# Side-chain changes in a minibinder against a hydrogenase maturation protein

The target is a hydrogenase maturation protein from Desulfobulbales.

Target sequence: MKRKSLVCGIGNPMLKDDRAGIEVAERISRSSLPVDVEIIYGVGFEVNDKIMGYEDVIIIDAAKVGYPGGTITEVTIDDIFADHLLATSHAVTLGSTLKVGYDLFPEEMPPRLRILLIEAEDYFEFTRECSPSVEKAIGEVVDMIHSHFAEISVPA

Starting binder: MTQDETFMLGLKYVFEDMYDFISDTLAEAKAKGGSKSLIRKSEKLLDKLSDAIDSYDKGELDLEDMKDLFKIIAISFRKIIKQARRELN

Here is the predicted structure of the unmutated complex.
């Protein structure tokens, strides 16, 4: 049975800092949090297909937009289109996938969505290990996710 | 670029991603003996995706055209993925 919440990691497991979102998702899957976990290797329409039907979704992806490596940025879909630095093919594709999902399938898309970007320092090297700055950011994002679900579990 | 133009560019990239995904699906279907219907649907969707990308590149689509086309393509894409999962494991 599908849970109410999903943590979704996006990236390439073999391209150094481009695995950052996947590493976050893998750590969450090993935790005791009552969430589903998905790992996606792209930013196309499959993202919408995986997140539809959930009430609360956190997406983690790597970015290379010019911040110091390991910078954590939380963005809305609208932020992606308004910020010229985020208007890369990777971020624009994710933003457009999500926006068209809400425009065309609003009742299937999650009413609560958080998007967390981890700035990559290097994602051209073929390795499973991330840069030290990104490793630190992965840990911080995992902590943010734990805090998020602690807040949801508190009675109103 | 306007925010609508950026959105449309992103949708073009989503069409390209769908093309690559369906191209891989078609190749797997041929290799693993997928049904004729899966193969033909995949080939038709690849043609439609190619036409959509070409029309965008030629400046022939406005935002409403892109969204209408995306809805038709996404419905077909979702059906093909479900069928491929059943047939190809």
């Amino acid at each position: 049975m599908k849970r109410k919440s999903l943590v979704c990691g996006i990236g390439n497991p073999m391209l150094k800092d481009d695995r950052a979102g996947i590493e976050v998702a893998e750590r969450i899957s090993r935790s005791s949090l009552p969430v589903d976990v998905e790992i996606i290797y792209g930013v196309g329409f499959e993202v919408n297909d995986k997140i539809m039907g959930y009430e609360d979704v956190i997406i983690i992806d790597a970015a290379k937009v010019g911040y110091p490596g390991g910078t954590i940025t939380e963005v809305t879909i609208d932020d992606i289109f308004a910020d010229h630095l985020l208007a890369t093919s990777h971020a624009v594709t994710l933003g457009s996938t999500l926006k068209v999902g809400y425009d065309l399938f609003p009742e299937e898309m999650p009413p609560r969505l958080r998007i967390l970007l981890i700035e990559a320092e290097d994602y051209f090297e073929f390795t499973r290990e991330c840069s030290p700055s990104v490793e630190k950011a992965i840990g911080e994002v995992v902590d943010m996710i734990h805090s998020h679900f602690a807040e949801i579990s508190v009675p109103a | 670029m306007t925010q609508d133009e950026t959105f449309m560019l992103g949708l073009k990239y989503v069409f390209e991603d769908m093309y690559d995904f369906i191209s891989d699906t078609l190749a797997e279907a041929k290799a693993k003996g997928g049904s004729k219907s899966l193969i033909r649907k995949s080939e038709k969707l690849l043609d439609k995706l190619s036409d959509a990308i070409d029309s965008y590149d030629k400046g022939e689509l406005d935002l409403e055209d892109m969204k209408d086309l995306f809805k038709i393509i996404a419905i077909s894409f979702r059906k093909i993925i479900k069928q491929a999962r059943r047939e190809l494991n």

All structures and effects on binding described here are computed predictions, and none has been measured.

1. The first round combines p.Phe7Ile and p.Lys67Tyr. Phe7, on binder helix 1, rests against target Phe81, Ser96, Lys99 and Val100, while Lys67, on helix 3, forms a salt bridge with target Asp103. The binder bearing both changes is predicted to engage the target far less tightly than the starting design, which is retained. Ile7 loses Ser96 and Val100, and Tyr67 offers Asp103 only a hydrogen bond. Either the shorter reach or the lost charge pair could be responsible.

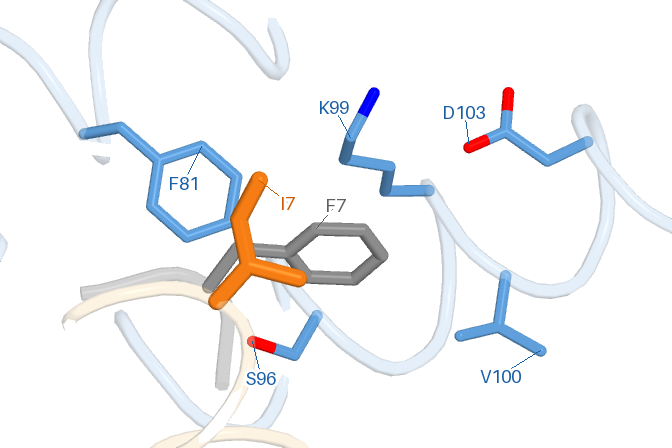
The p.Phe7Ile site, with the old side chain gray, the new one orange, and target Phe81, Ser96, Lys99, Val100 and Asp103 blue. The close-ups each come from a single predicted structure, whose polar contacts are dashed; the text goes by what most predictions agree on, which may be fewer bonds.

2. The change p.Phe70Lys replaces a helix 3 ring that contacts target Phe45, Val100 and Leu104. Modelled with the target, the variant is seemingly a much weaker binder and is set aside. It cannot be placed reliably, plausibly because this hydrophobic patch cannot compensate a charged amine for the water it would shed.

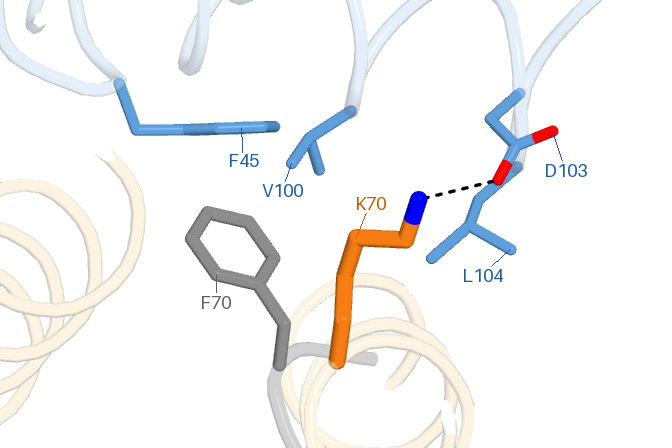
The p.Phe70Lys site with target Phe45, Val100, Asp103 and Leu104.

3. This round joins p.Thr6Glu, p.Leu11Pro, p.Val14Ile and p.Ala74Ser. On helix 1, Thr6 touches target Phe81 and Val92, Leu11 touches Ser96 and Val100, and Val14 touches Thr97; Ala74, on helix 3, meets Phe45 and Phe105. Affinity is estimated to be far below that of the starting design, which stands. No dependable complex emerges. Proline, which disrupts a helix's backbone hydrogen bonding, is the leading suspect, although its effect is not isolated.

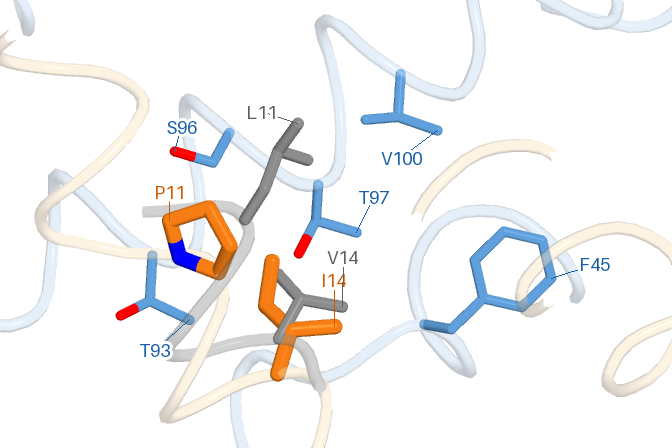
The p.Val14Ile and p.Leu11Pro sites with target Phe45, Thr93, Ser96, Thr97 and Val100.

4. Both p.Lys71Arg and p.Arg78Tyr lie on helix 3. Lys71 grazes target Leu104, whereas Arg78 contacts Phe45 and forms salt bridges with Asp49 and Glu108. The modelling suggests that the pair greatly loosens binding, and neither is kept. The binder's placement becomes uncertain. Lysine to arginine preserves charge, so removing the salt bridges at position 78 seems the likelier cause.

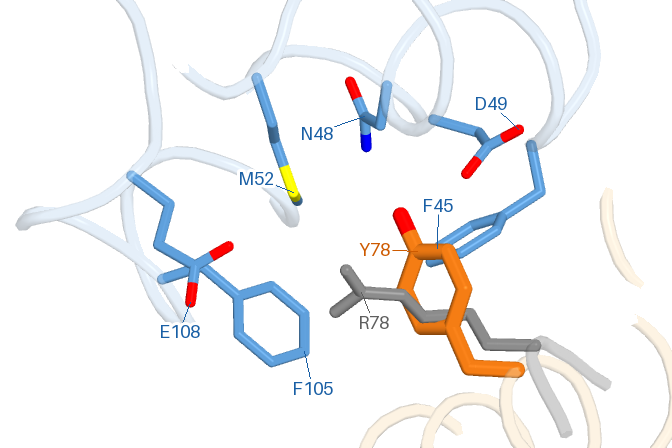
The p.Arg78Tyr site with target Phe45, Asp49 and Glu108 among its neighbours.

5. Next come p.Phe7Tyr, p.Gly10Glu, p.Leu11Ile and p.Arg78Asn. Phe7 and Leu11 share target Ser96 and Val100, Gly10 lies just against Val92, Thr93 and Ser96, and Arg78 pairs with Asp49 and Glu108. The prediction marks this variant as probably a far worse binder, so the starting design remains. With no trustworthy complex to inspect, the changes cannot be judged separately, though glutamate may crowd the space that glycine leaves.

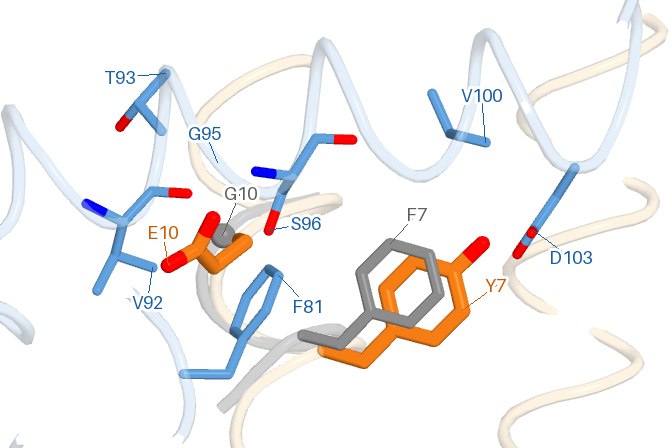
The p.Phe7Tyr and p.Gly10Glu sites, superposed on the earlier design's pose, near target Phe81, Val92, Thr93, Ser96 and Val100.

6. The changes are p.Tyr13Gly, p.Asp17Gln, p.Met18Gln and p.Arg78Met. Along helix 1, Tyr13 contacts target Ser89 and Thr93, Asp17 contacts Gly44, and Met18 contacts Phe45; Arg78 holds its salt bridges. This binder is predicted to engage less tightly than the starting design and is dropped. Gln17 hydrogen-bonds to the target's Val43 backbone, but Gly13 and Gln18 make only marginal contact, and Met78 lies against Phe45 and Asp49 without a charge. The losses apparently outweigh the gains.

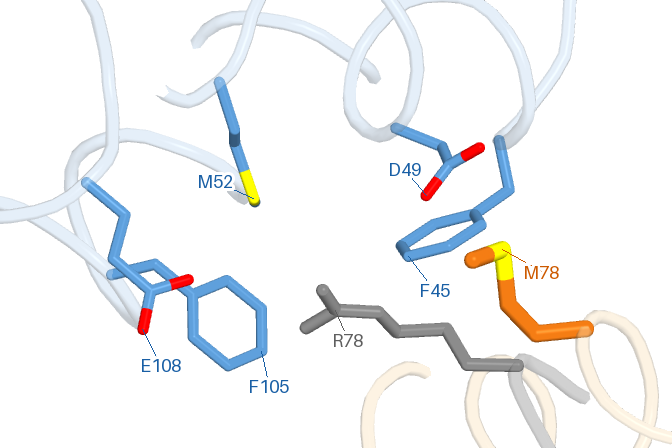
The p.Arg78Met site with target Phe45, Asp49, Met52, Phe105 and Glu108.

7. The change p.Phe77Tyr adds a hydroxyl to a helix 3 ring lying against target Phe45. In the modelled complex the variant is seemingly a stronger binder, and it becomes the best design so far. Tyr77 still meets Phe45 and gains no new partner, so the contacts do not explain the improvement.

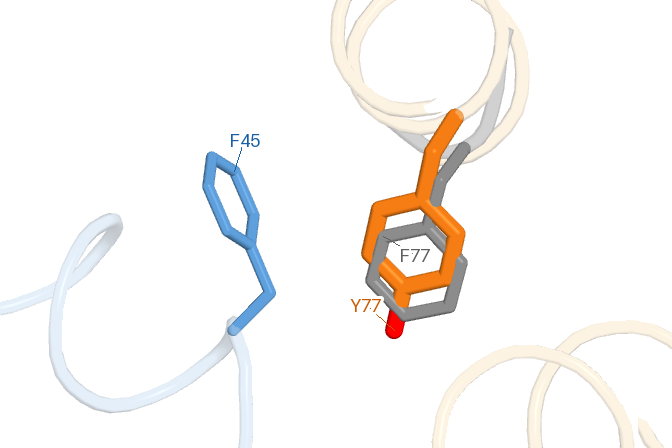
The p.Phe77Tyr site with target Phe45.

8. This round pairs p.Phe7Tyr with p.Met18Gly. Phe7 sits among target Phe81, Ser96, Lys99 and Val100, with a backbone hydrogen bond to Ser96, and Met18 leans on Phe45. Affinity is estimated to be higher than that of the best design so far, and both changes are carried forward. Tyr7 keeps the old contacts and adds hydrogen bonds to Asp103 and the Val100 backbone. Gly18 scarcely reaches Phe45, but binder Phe15 now does. Either change may contribute. Tyrosine appears to suit position 7, suggesting that the loss in round 5 arose from its companions.

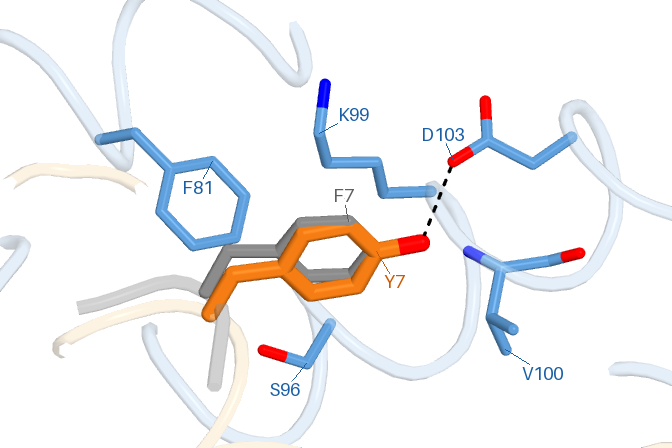
The p.Phe7Tyr site with target Phe81, Ser96, Lys99, Val100 and Asp103.

9. With p.Thr6Leu, a small polar residue touching target Phe81 becomes larger and hydrophobic. The modelled complex suggests that binding is essentially unchanged, and the change is not adopted. Leu6 likewise contacts only Phe81, so its extra bulk seems to find little use here.

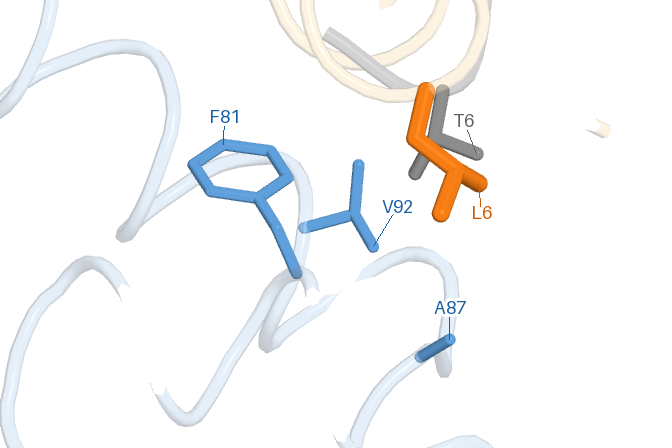
The p.Thr6Leu site with target Phe81, Ala87 and Val92.

10. The change p.Lys71Ser shortens a side chain that now rests on target Phe105. It is predicted to be probably neutral, and lysine stays. Ser71 merely brushes Leu104 and Phe105, implying that the lysine's contact contributes little.

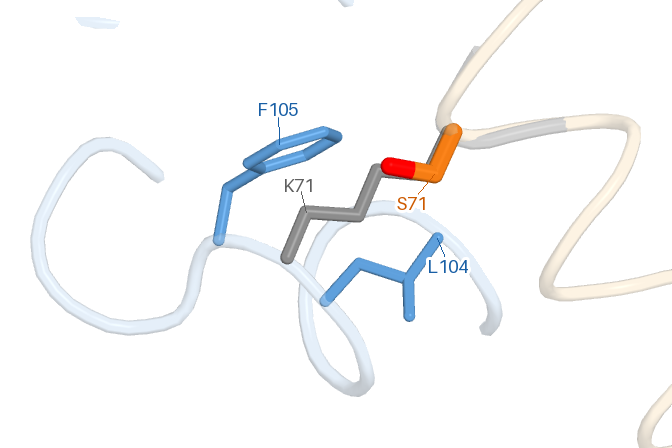
The p.Lys71Ser site with target Leu104 and Phe105.

11. Here p.Leu49Lys accompanies p.Lys67Pro. Leu49, on binder helix 2, lightly touches target Phe45; Lys67 contacts Val100 and Leu104 and pairs with Asp103. The variant is predicted to engage far less tightly than the best design so far and is discarded. Neither new residue holds a stable contact, and binder Tyr7 loses its hydrogen bonds to Val100 and Asp103. Proline removes the salt bridge and may distort helix 3, while lysine probably suits the hydrophobic surroundings of Phe45 poorly.

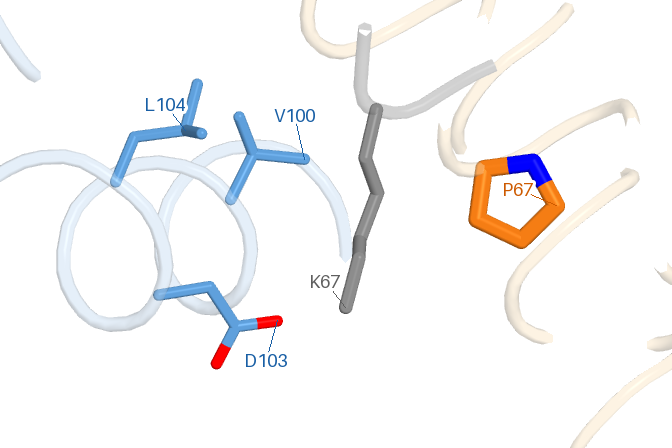
The p.Lys67Pro site with target Val100, Asp103 and Leu104.

12. The next changes are p.Asp17Pro and p.Phe70Leu. Asp17 now hydrogen-bonds to the target's Gly44 backbone, and Phe70 spans Phe45, Val100 and Leu104. As modelled, the variant is seemingly a much weaker binder, and it goes no further. Its position on the target is unresolved. Proline may bend helix 1, or leucine may underfill the space the ring occupied.

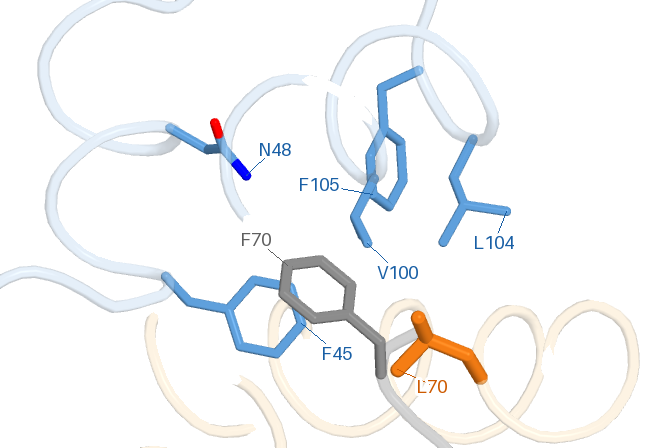
The p.Phe70Leu site with target Phe45, Asn48, Val100, Leu104 and Phe105.

13. On its own, p.Asp17Ala removes the carboxylate that bonds to target Gly44. Affinity is estimated to be close to that of the best design so far, which is retained. Ala17 only skims Val43, so the hydrogen bond appears dispensable. Its loss is therefore unlikely to explain round 12.

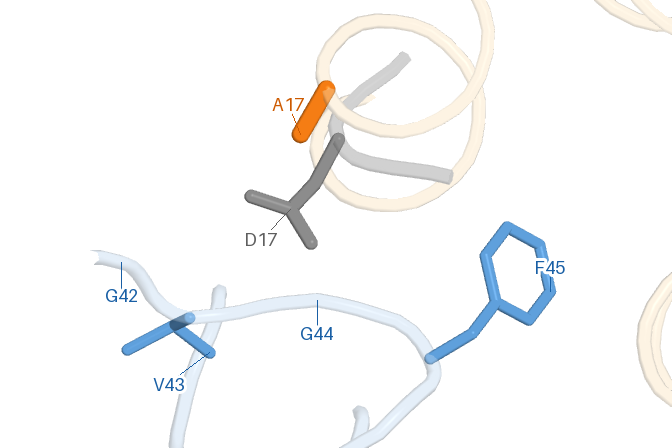
The p.Asp17Ala site with target Gly42, Val43, Gly44 and Phe45.

14. This round brings together p.Gly10Ser, p.Asp17Ile, p.Leu49Met and p.Tyr77Asp. Gly10 lies near target Val92, Thr93 and Ser96, Asp17 bonds to Gly44, and Leu49 and Tyr77 border Phe45. The modelled complex suggests much looser binding, and none is kept. Ser10 hydrogen-bonds to Ser96, Ile17 meets Val43, and Met49 and Asp77 touch Phe45, yet binder Tyr7 loses its bonds to Ser96 and Val100. Serine may displace helix 1, and a carboxylate is a poor substitute for a ring against Phe45.

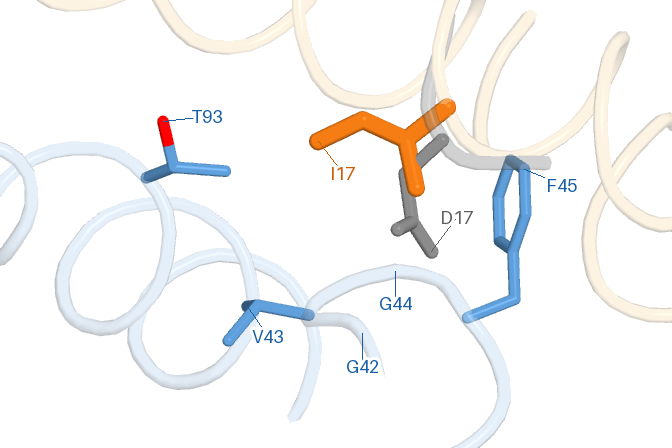
The p.Asp17Ile site with target Gly42, Val43, Gly44, Phe45 and Thr93.

15. The pair p.Tyr7Ile and p.Arg78His alters the ring bonded to target Val100 and Asp103, and an arginine that by now only grazes Asp49, Met52 and Phe105. The prediction is of a probably far worse binder, leaving the best design so far in place. His78 gains a hydrogen bond to Asp49, but Ile7 reaches neither Val100 nor Asp103, which seems the more important difference.

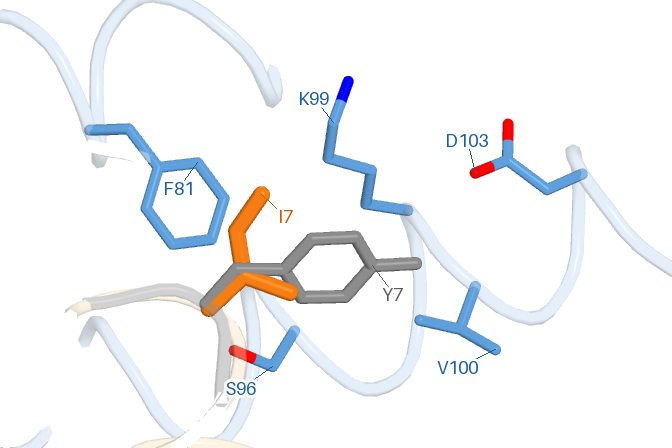
The p.Tyr7Ile site with target Phe81, Ser96, Lys99, Val100 and Asp103.

16. Now p.Tyr7Ile is combined with p.Lys71Asp. Tyr7 stretches from target Phe81 to Asp103, and Lys71 rests on Phe105. This binder is predicted to engage far less tightly than the best design so far and is set aside. Ile7 again misses Val100 and Asp103, while Asp71 touches Leu104, which binder Phe70 loses. Isoleucine at position 7 is never tested alone, but its recurrence in rounds 1, 15 and 16 suggests that a branched aliphatic side chain cannot replace the ring.

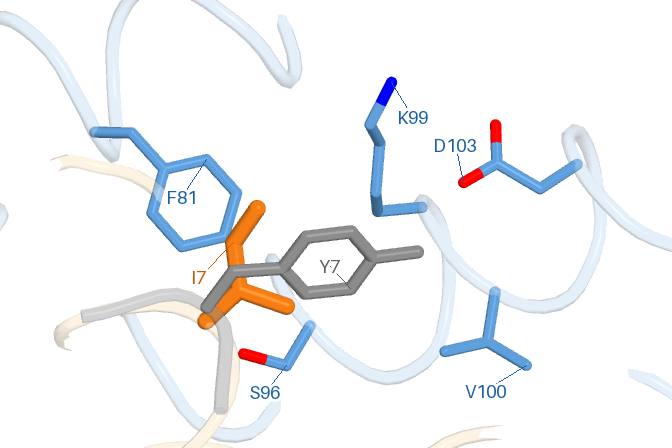
The p.Tyr7Ile site in this variant, with target Phe81, Ser96, Lys99, Val100 and Asp103.

17. The changes are p.Thr6Leu, p.Asp17Glu, p.Phe70Tyr and p.Tyr77His. Thr6 touches target Phe81, Asp17 bonds to Gly44, Phe70 covers Phe45, Val100 and Leu104, and Tyr77 meets Phe45. Modelled with the target, the variant is seemingly a stronger binder and becomes the best design so far. Leu6 extends to Ala87, Glu17 lies along the Gly42 to Gly44 loop, and His77 keeps a ring against Phe45. Tyr70 gives up Leu104 but hydrogen-bonds to Asn48. That bond is a plausible contributor, since p.Thr6Leu alone was neutral, but no single change can be credited.

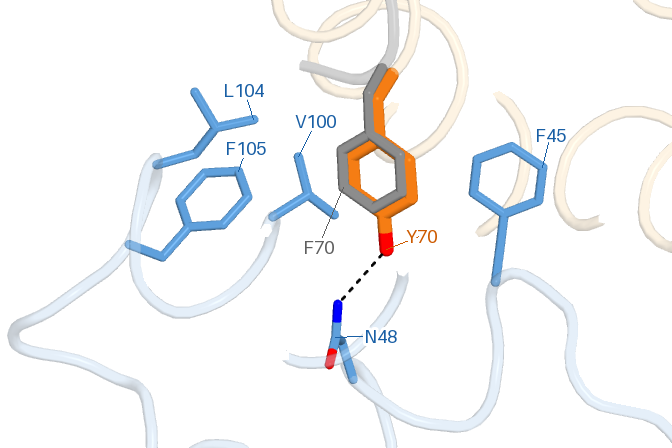
The p.Phe70Tyr site with target Phe45, Asn48, Val100, Leu104 and Phe105.

18. The changes p.Gly10Thr and p.Ile73Trp enlarge the glycine facing target Val92, Thr93 and Ser96, and a helix 3 residue in contact with Phe45. Affinity is estimated to be far below that of the best design so far, and neither is adopted. No convincing arrangement is found, perhaps because one or both sites lack room. Every replacement of Gly10 has accompanied a large predicted loss, though always alongside other changes.

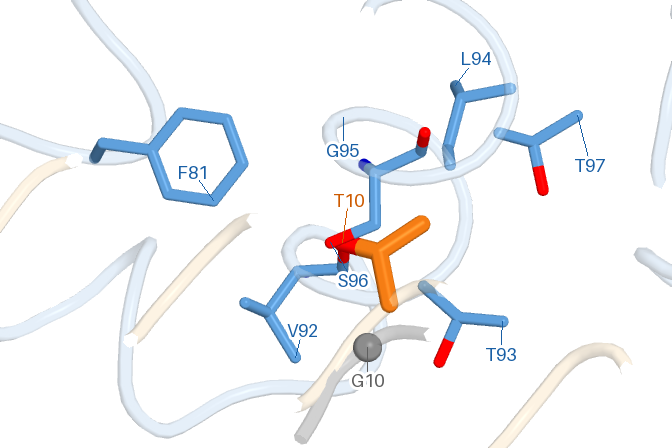
The p.Gly10Thr site, superposed on the earlier design's pose, near target Val92, Thr93, Ser96 and Thr97.

The best design overall comes from round 17 and differs from the start by p.Thr6Leu, p.Phe7Tyr, p.Asp17Glu, p.Met18Gly, p.Phe70Tyr and p.Phe77His. It is predicted to bind far better than the starting design, with a confidently modelled interface.

Final binder: MTQDELYMLGLKYVFEEGYDFISDTLAEAKAKGGSKSLIRKSEKLLDKLSDAIDSYDKGELDLEDMKDLYKIIAISHRKIIKQARRELN

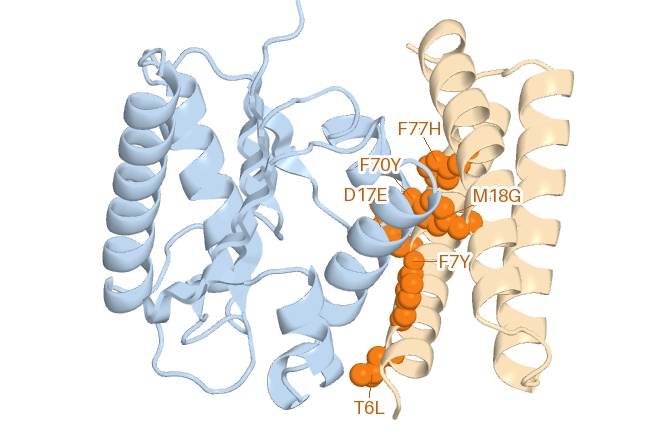
The whole final complex, with the target pale blue, the binder pale orange and the side chains that differ from the start as orange spheres.

The predictions favor a binder that surrounds target Phe45 and covers the helical surface from Val92 to Asp103. On helix 1, they favor an aromatic residue at position 7, with tyrosine able to lie against Phe81 and Val100 while hydrogen-bonding to Asp103. Glycine at 10 probably permits a close approach, and Leu11, Tyr13 and Val14 extend the contact. On helix 3, they favor a ring at 70, where tyrosine also reaches target Asn48, another ring at 77, and a lysine at 67 paired with Asp103. Binder Phe15, Leu49, Ile73 and Ala74 complete the hydrophobic surround of Phe45. Arginine is the safest choice at 78, near target Asp49, although its role is never isolated.

Positions 6, 17 and 71 appear more tolerant, accepting leucine, alanine and serine respectively with little predicted effect. The predictions most clearly disfavor lysine at 70. With less certainty, because these changes came in combinations, they disfavor isoleucine at 7, added bulk at 10 or 73, charge at 49 or 77, and proline in the contacting helices.